# A nanobody against a Clostridia nucleotidyltransferase domain protein

The target is a nucleotidyltransferase domain protein from Clostridia: MNSIHDILLGFSQDVKRILGDKLTKIILYGSYARGEERVNSDIDIMILTTLTEAEIEKVETTVFDLAFDYEMRYFVEISVIIKNEEHFNYWLGALPFYDNVKKEGILING

The starting nanobody, numbered sequentially along its chain: EVQLVESGGGLVQAGGSLRLSCVASGITLSKHAMAWYRQPPGNERDWVATIIEDAIYYADSVKGRFTVSRDNAKNTLYLQMNSLEPEDTATYYCWDGKRKIWGQGTLVTVSS

Predicted structure:
């Protein structure tokens, strides 16, 4: 039986292998981070990277395809957002969504 | 059925060059994330570079010295290593992101 933690560790390892040293953080947020998840809740993931927005666009499809493989294998729903870390930090305090991710998020991979 | 085989490793003097090959079977390289990793003796595997379609990303330690390329007709990924240093000594692996498999590795030894 695969726990949510095992699924997230495996997903995070694969993301690290794709992005290498360009990956800075993988953050679980939303209902799973708050302990409020239901059976049909999405697993909400934010990936922070040193890649520029243009570079992120080139890798997004690959990361989304990876998430889809996990969804199909383990019967879960995974929602992924990829952001440049400097951009995320710049908008802290100004964007409520980023503030919530910072406040409630659980670091999966540092 | 998917298999990756690295080759081209060997002993080379510092400042030298070497080209590694990763031949894939059972998978088409043109659409998949592929990466080069290396494992120095007694250490964990370190990321070297990733290629996704036409985009290539390098570790800072190899940027400017190493170049990734692919030959789709030969279903082969290459790592051209120039200006080699003793700290580049490692077993080099290719990794396929679709099947999440590693090759067996090829040893590169850089002597001072």
């Amino acid at each position: 039986m695969n726990s949510i933690h095992d699924i997230l560790l495996g997903f995070s390892q694969d993301v690290k292998r794709i992005l290498g040293d360009k990956l800075t953080k993988i953050i679980l947020y939303g209902s799973y981070a708050r302990g409020e998840e239901r059976v049909n809740s999405d697993i909400d993931i934010m990936i922070l990277t040193t890649l520029t927005e243009a570079e992120i666009e080139k890798v997004e499809t690959t990361v989304f395809d990876l998430a889809f493989d996990y969804e199909m294998r383990y019967f879960v729903e995974i929602s992924v957002i990829i952001k440049n870390e400097e951009h995320f930090n710049y908008w802290l305090g100004a964007l409520p969504f980023y503030d919530n991710v910072k406040k409630e998020g659980i670091l999966i991979n540092g | 059925e998917v298999q990756l085989v690295e080759s081209g490793g060997g002993l080379v003097q510092a400042g030298g060059s070497l080209r590694l090959s990763c031949v894939a079977s059972g998978i088409t390289l043109s659409k998949h994330a592929m990466a080069w990793y290396r494992q120095p003796p007694g250490n964990e595997r370190d990321w070297v570079a990733t290629i996704i379609e036409d985009a290539i990303y390098y570790a800072d330690s190899v940027k400017g010295r190493f170049t990734v390329s692919r030959d789709n007709a030969k279903n082969t990924l290459y790592l051209q290593m120039n200006s080699l240093e003793p700290e580049d000594t490692a077993t080099y692996y290719c990794w396929d992101g679709k099947r999440k498999i590693w090759g067996q590795g090829t040893l590169v030894t850089v002597s001072s």

All structures and binding effects here are computed predictions, not measurements.

## Contacts from CDR2 and CDR3

Problem. Binder Y57 rests against target L51, E55 and V59, and binder K98 forms a salt bridge with target D69. True or false: Y57N with K98D weakens predicted binding.

Solution. True, and greatly. The mutant has no reliable pose, so the starting design remains the parent sequence. Losing an aromatic ring and placing an acid near target D69 could both hurt.

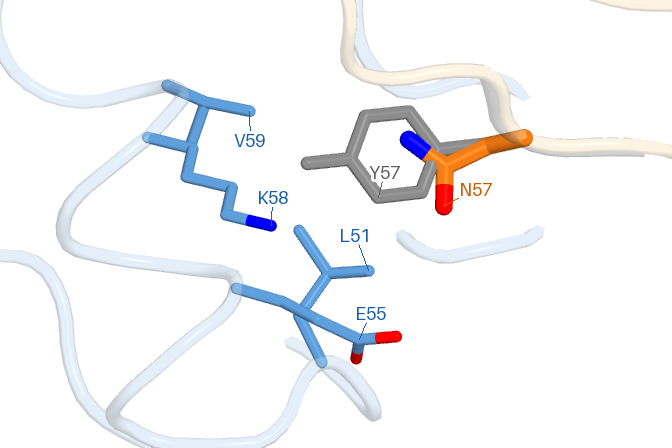
Y57N laid onto the parent's pose near target L51, E55, K58 and V59, with the old side chain gray, the new one orange and target residues blue. These views use one predicted model apiece and draw its polar contacts as dashes; some don't hold up in repeat predictions, and the text doesn't count them.

Problem. Binder I52 lies against target V59 and T62, and binder W95 against target R17 and I18. Which is predicted to bind more tightly, the I52K/W95R mutant or the parent sequence?

Solution. The parent, by far. The mutant cannot be placed with confidence. Both mutations put positive charge on largely nonpolar contacts, and target R17 may also repel the new arginine.

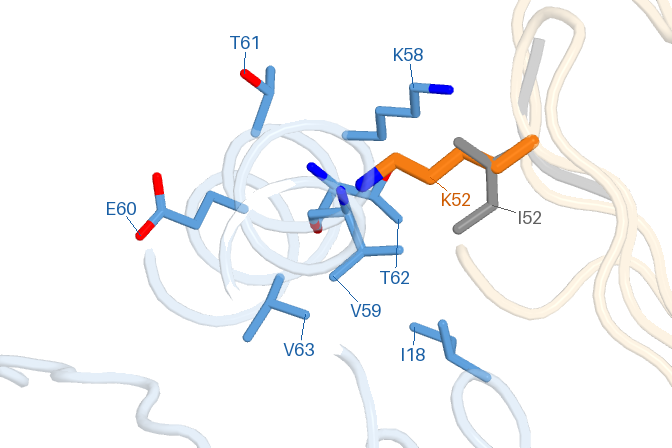
I52K laid onto the parent's pose near target I18, V59 and T62.

Problem. Binder T50 hydrogen-bonds to the backbone of target I18, while binder W95 covers target R17 and I18. Is T50V with W95Y predicted to bind better, worse or the same?

Solution. Much worse, with no dependable pose. Valine resembles threonine but lacks its hydroxyl, and tyrosine has a smaller ring system than tryptophan. Either difference could be responsible.

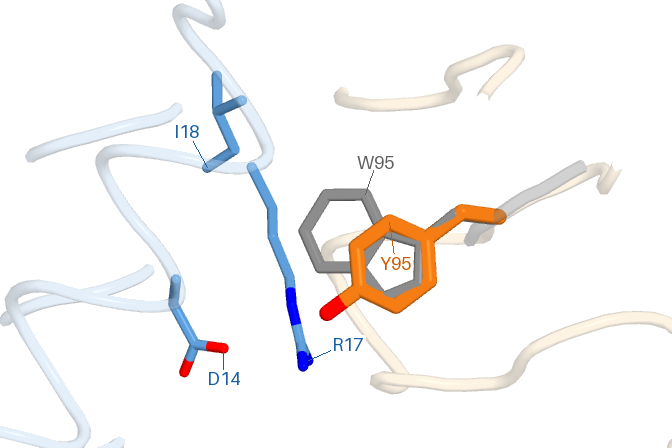
W95Y laid onto the parent's pose beside target D14, R17 and I18.

Problem. Does W95N alone, replacing the binder's ring against target R17 and I18, weaken the modelled interaction?

Solution. Yes, severely, and the pose becomes uncertain. A small amide probably cannot replace the broad surface that tryptophan offers arginine and isoleucine. This fits the earlier mutants containing W95R and W95Y.

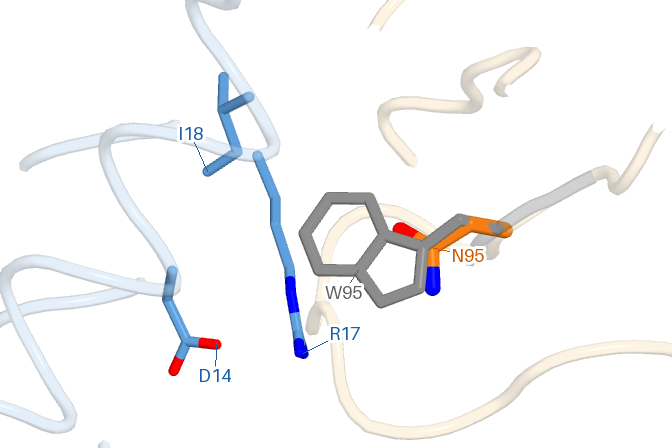
W95N laid onto the parent's pose beside target D14, R17 and I18.

Problem. Binder K100 leans on target D14 and forms a salt bridge with it. True or false: K100Y lowers predicted affinity.

Solution. True, by a wide margin. No convincing pose emerges. Neutral tyrosine cannot form the salt bridge, suggesting that the charge matters, although the ring's bulk may also interfere.

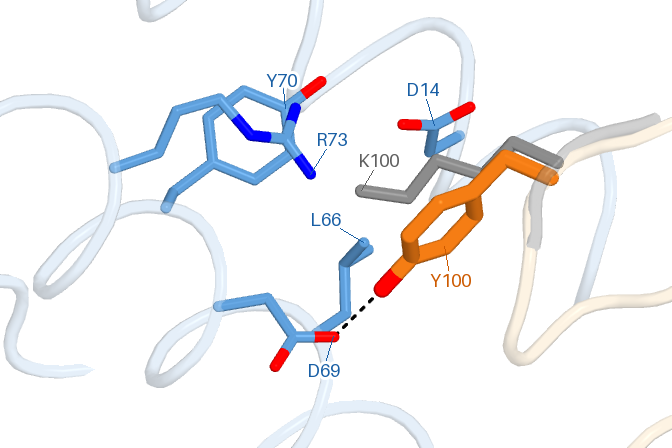
K100Y with target D14, L66, D69, Y70 and R73.

Problem. Binder A55 touches target K58, and binder Y57 touches target L51, E55 and V59. Compare the A55W/Y57R mutant with the parent sequence: which is expected to bind more tightly?

Solution. The parent, by a long way; the mutant's placement is unresolved. Tryptophan may crowd the target helix, or arginine may suit the nonpolar patch poorly.

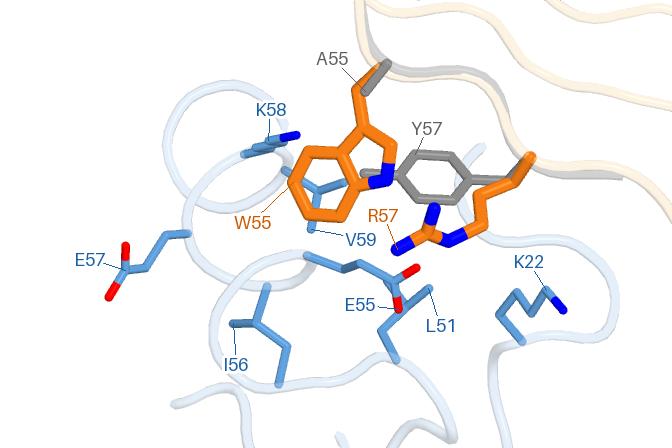
Y57R and A55W laid onto the parent's pose near target L51, E55, K58 and V59.

## Around target I18 and L51

Problem. Binder A33, in CDR1, only grazes target T62. Is A33S predicted to bind better, worse or the same as the parent sequence?

Solution. Worse, so the parent stays. Serine brushes target I18 and T62, while binder W102 loses contact with target R17. A hydroxyl may be unwelcome near I18, but these faint contacts do not clearly explain the result.

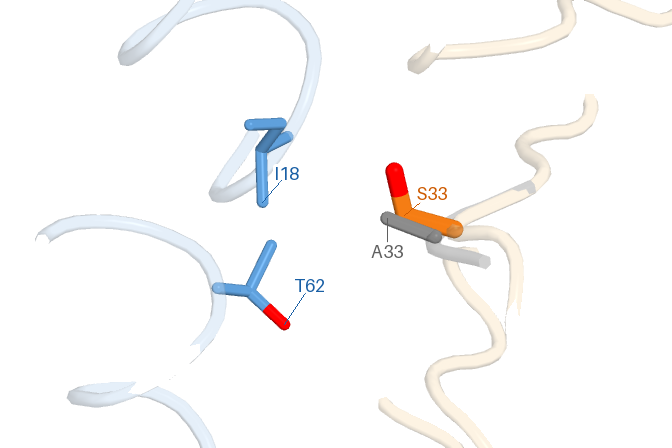
A33S beside target I18 and T62.

Problem. Binder Y57 meets target L51, E55 and V59, whereas binder G97 makes no lasting contact. Does Y57I with G97A weaken the predicted interaction?

Solution. No, it tightens, and this mutant becomes the parent sequence. Binder I57 settles against target L19 and L51, and binder A97 reaches target I18. Both place nonpolar side chains against nonpolar partners, a plausible benefit that cannot be assigned to either alone.

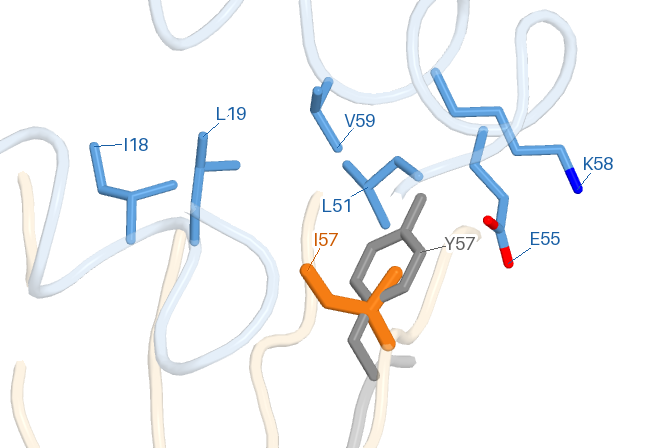
Y57I with target L19, L51, E55 and V59.

Problem. Binder I52 contacts target V59 and T62, and binder I57 contacts target L19 and L51. True or false: I52V with I57L weakens predicted binding.

Solution. False, it strengthens, and both mutations are carried forward. Binder V52 keeps the same partners, while binder L57 retains only target L51. The contacts do not explain the gain; a better fit of shapes is one possibility.

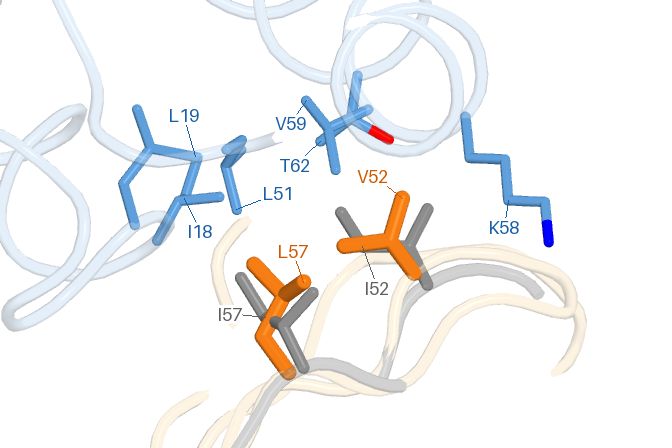
I52V and I57L among target L19, L51, V59 and T62.

## Along the target helix from E55 to D69

Problem. Binder A55 sits against target K58. Which has the tighter predicted binding, the A55L mutant or the parent sequence?

Solution. The mutant, which becomes the new parent. Leucine spans target E55 and K58, probably lying along their carbon stems, and binder D54 gains a salt bridge to target K58. These gains apparently outweigh the lost contacts of binder V52, D60 and K100 with target T62, K22 and Y70, respectively.

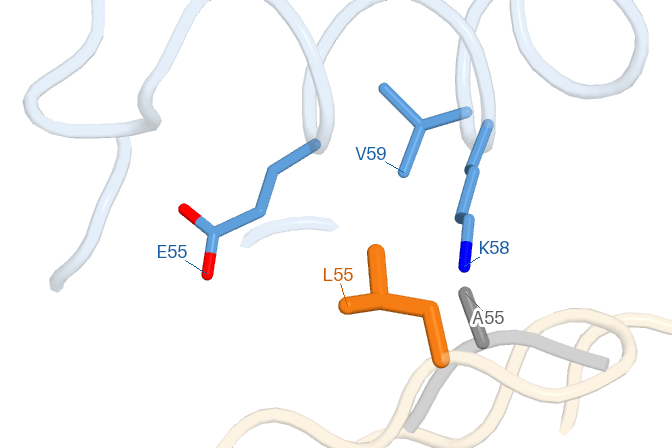
A55L beside target E55, K58 and V59.

Problem. Binder V52 now touches target V59, and binder A97 touches target I18. Is V52L with A97Y predicted to bind better, worse or the same?

Solution. Worse, so neither mutation is kept. Both residues keep their partners and reach target T62, and binder Y97 hydrogen-bonds to target D65. Salt bridges form from binder D60 to target K22 and binder K98 to target D65. However, binder D54 loses its bridge to target K58, and binder W102 leaves target R17. The added bulk may shift the binder: new contacts need not mean a better fit.

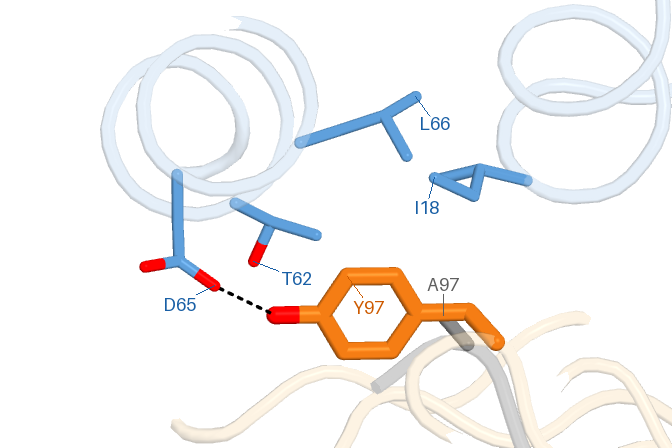
A97Y with target I18, T62, D65 and L66.

Problem. Binder L57 rests on target L51. Does L57D weaken the modelled interaction?

Solution. Yes, sharply, leaving no trustworthy pose. Aspartate is costly to strip of water against a leucine, and nearby target E55 may repel it.

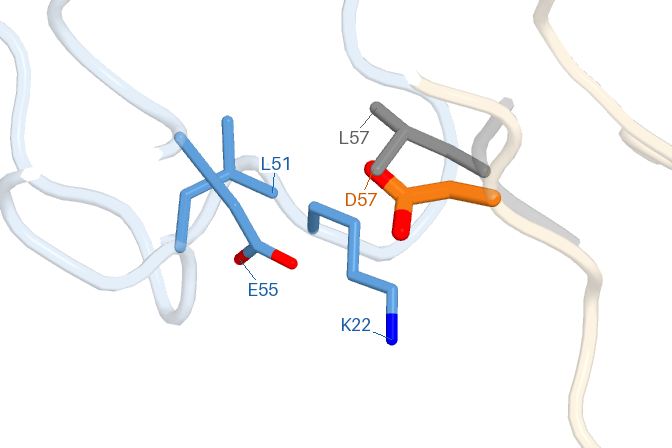
L57D near target K22, L51 and E55.

Problem. Binder L55 lies along target E55 and K58, and binder A97 meets target I18. True or false: L55N with A97L reduces predicted affinity.

Solution. True, substantially. Binder N55 touches only target K58. Binder L97 contacts target I18, but binder W95 no longer does, suggesting competition for space. The salt bridges from binder D54 and K98 to target K58 and D69 vanish, though binder D60 regains target K22. The two mutations' effects cannot be separated.

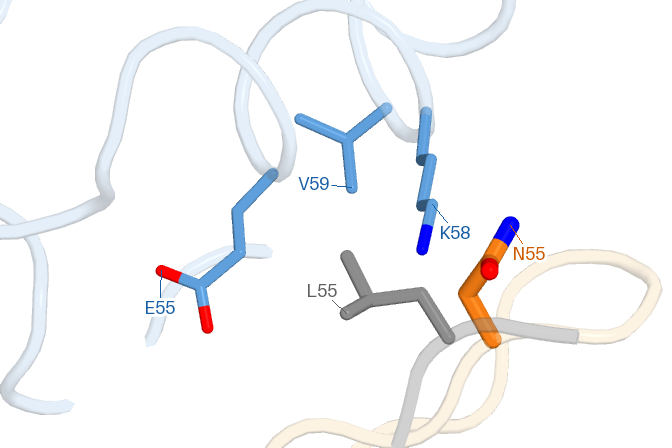
L55N beside target E55, K58 and V59.

Problem. Binder L55 covers target E55 and K58, and binder K98 pairs with target D69. Which is expected to bind more tightly, the L55D/K98Y mutant or the parent sequence?

Solution. The parent, by far. Binder D55 forms a salt bridge with target K58, but binder D54 loses its own, so the bridge merely moves. Binder Y98 finds no stable partner, and binder V52 leaves target V59. Losing nonpolar cover, the D69 pairing or both probably outweighs new links to target K16 and K22.

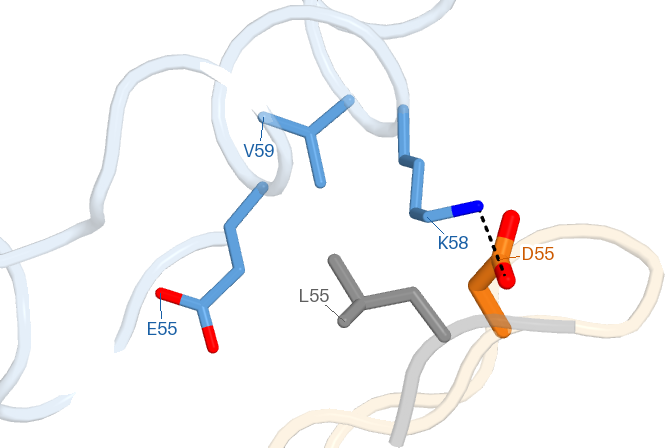
L55D beside target E55, K58 and V59.

## Target L51 and the stretch from R17 to K22

Problem. Binder L57 contacts target L51. Is L57S, an uncharged replacement, predicted to bind better, worse or the same?

Solution. Much worse. Serine touches target K22 instead of L51. Together with L57D, this suggests that the position needs nonpolar bulk, and that avoiding charge is not enough.

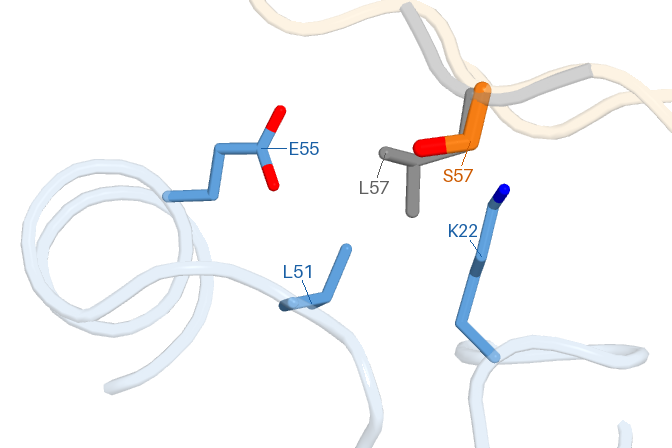
L57S near target K22, L51 and E55.

Problem. In the parent sequence, binder T50 both nestles against target I18 and hydrogen-bonds to its backbone. Does T50N weaken the predicted interaction?

Solution. Yes, greatly, so the parent stays. Asparagine keeps the hydrogen bond but loses the packing. Despite new contacts elsewhere, binder W47 leaves target L19 and binder K98 loses its bridge to target D69. Threonine's compact, branched shape probably matters alongside its polarity.

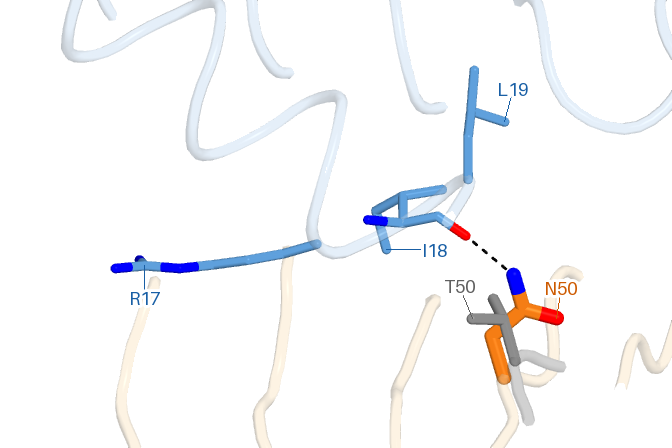
T50N beside target R17, I18 and L19.

## What the predictions favor

The best design carries I52V, A55L, Y57L and G97A. It has a confidently modelled interface and is predicted to bind far better than the start.

Its sequence: EVQLVESGGGLVQAGGSLRLSCVASGITLSKHAMAWYRQPPGNERDWVATIVEDLILYADSVKGRFTVSRDNAKNTLYLQMNSLEPEDTATYYCWDAKRKIWGQGTLVTVSS

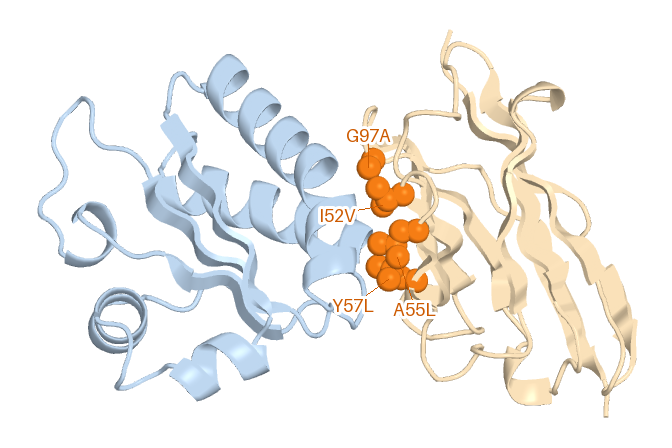
The final complex, with the target pale blue, the binder pale orange and side chains that differ from the start as orange spheres.

The predictions favor close packing around target R17 and I18, using tryptophan at binder position 95, threonine at 50 and a small residue such as alanine at 97. Framework residues Y37, W47 and W102 complete the cover of target R17 through K22, though none is tested by mutation.

In CDR2, they favor moderately sized aliphatic side chains: binder V52 against target V59, binder L55 along target E55 and K58, and binder L57 against target L51. Salt bridges flank these contacts, from binder D54, K98 and K100 to target K58, D69 and D14, respectively. Binder K100 appears worth keeping despite the nearby positive charge of target R73.

The predictions argue against small polar or acidic residues at binder position 57, and against A33S, T50N, W95N and K100Y. Polar residues at 55, extra bulk at 52 or 97, and loss of the lysine at 98 also look unfavorable, although that evidence comes only from paired mutations.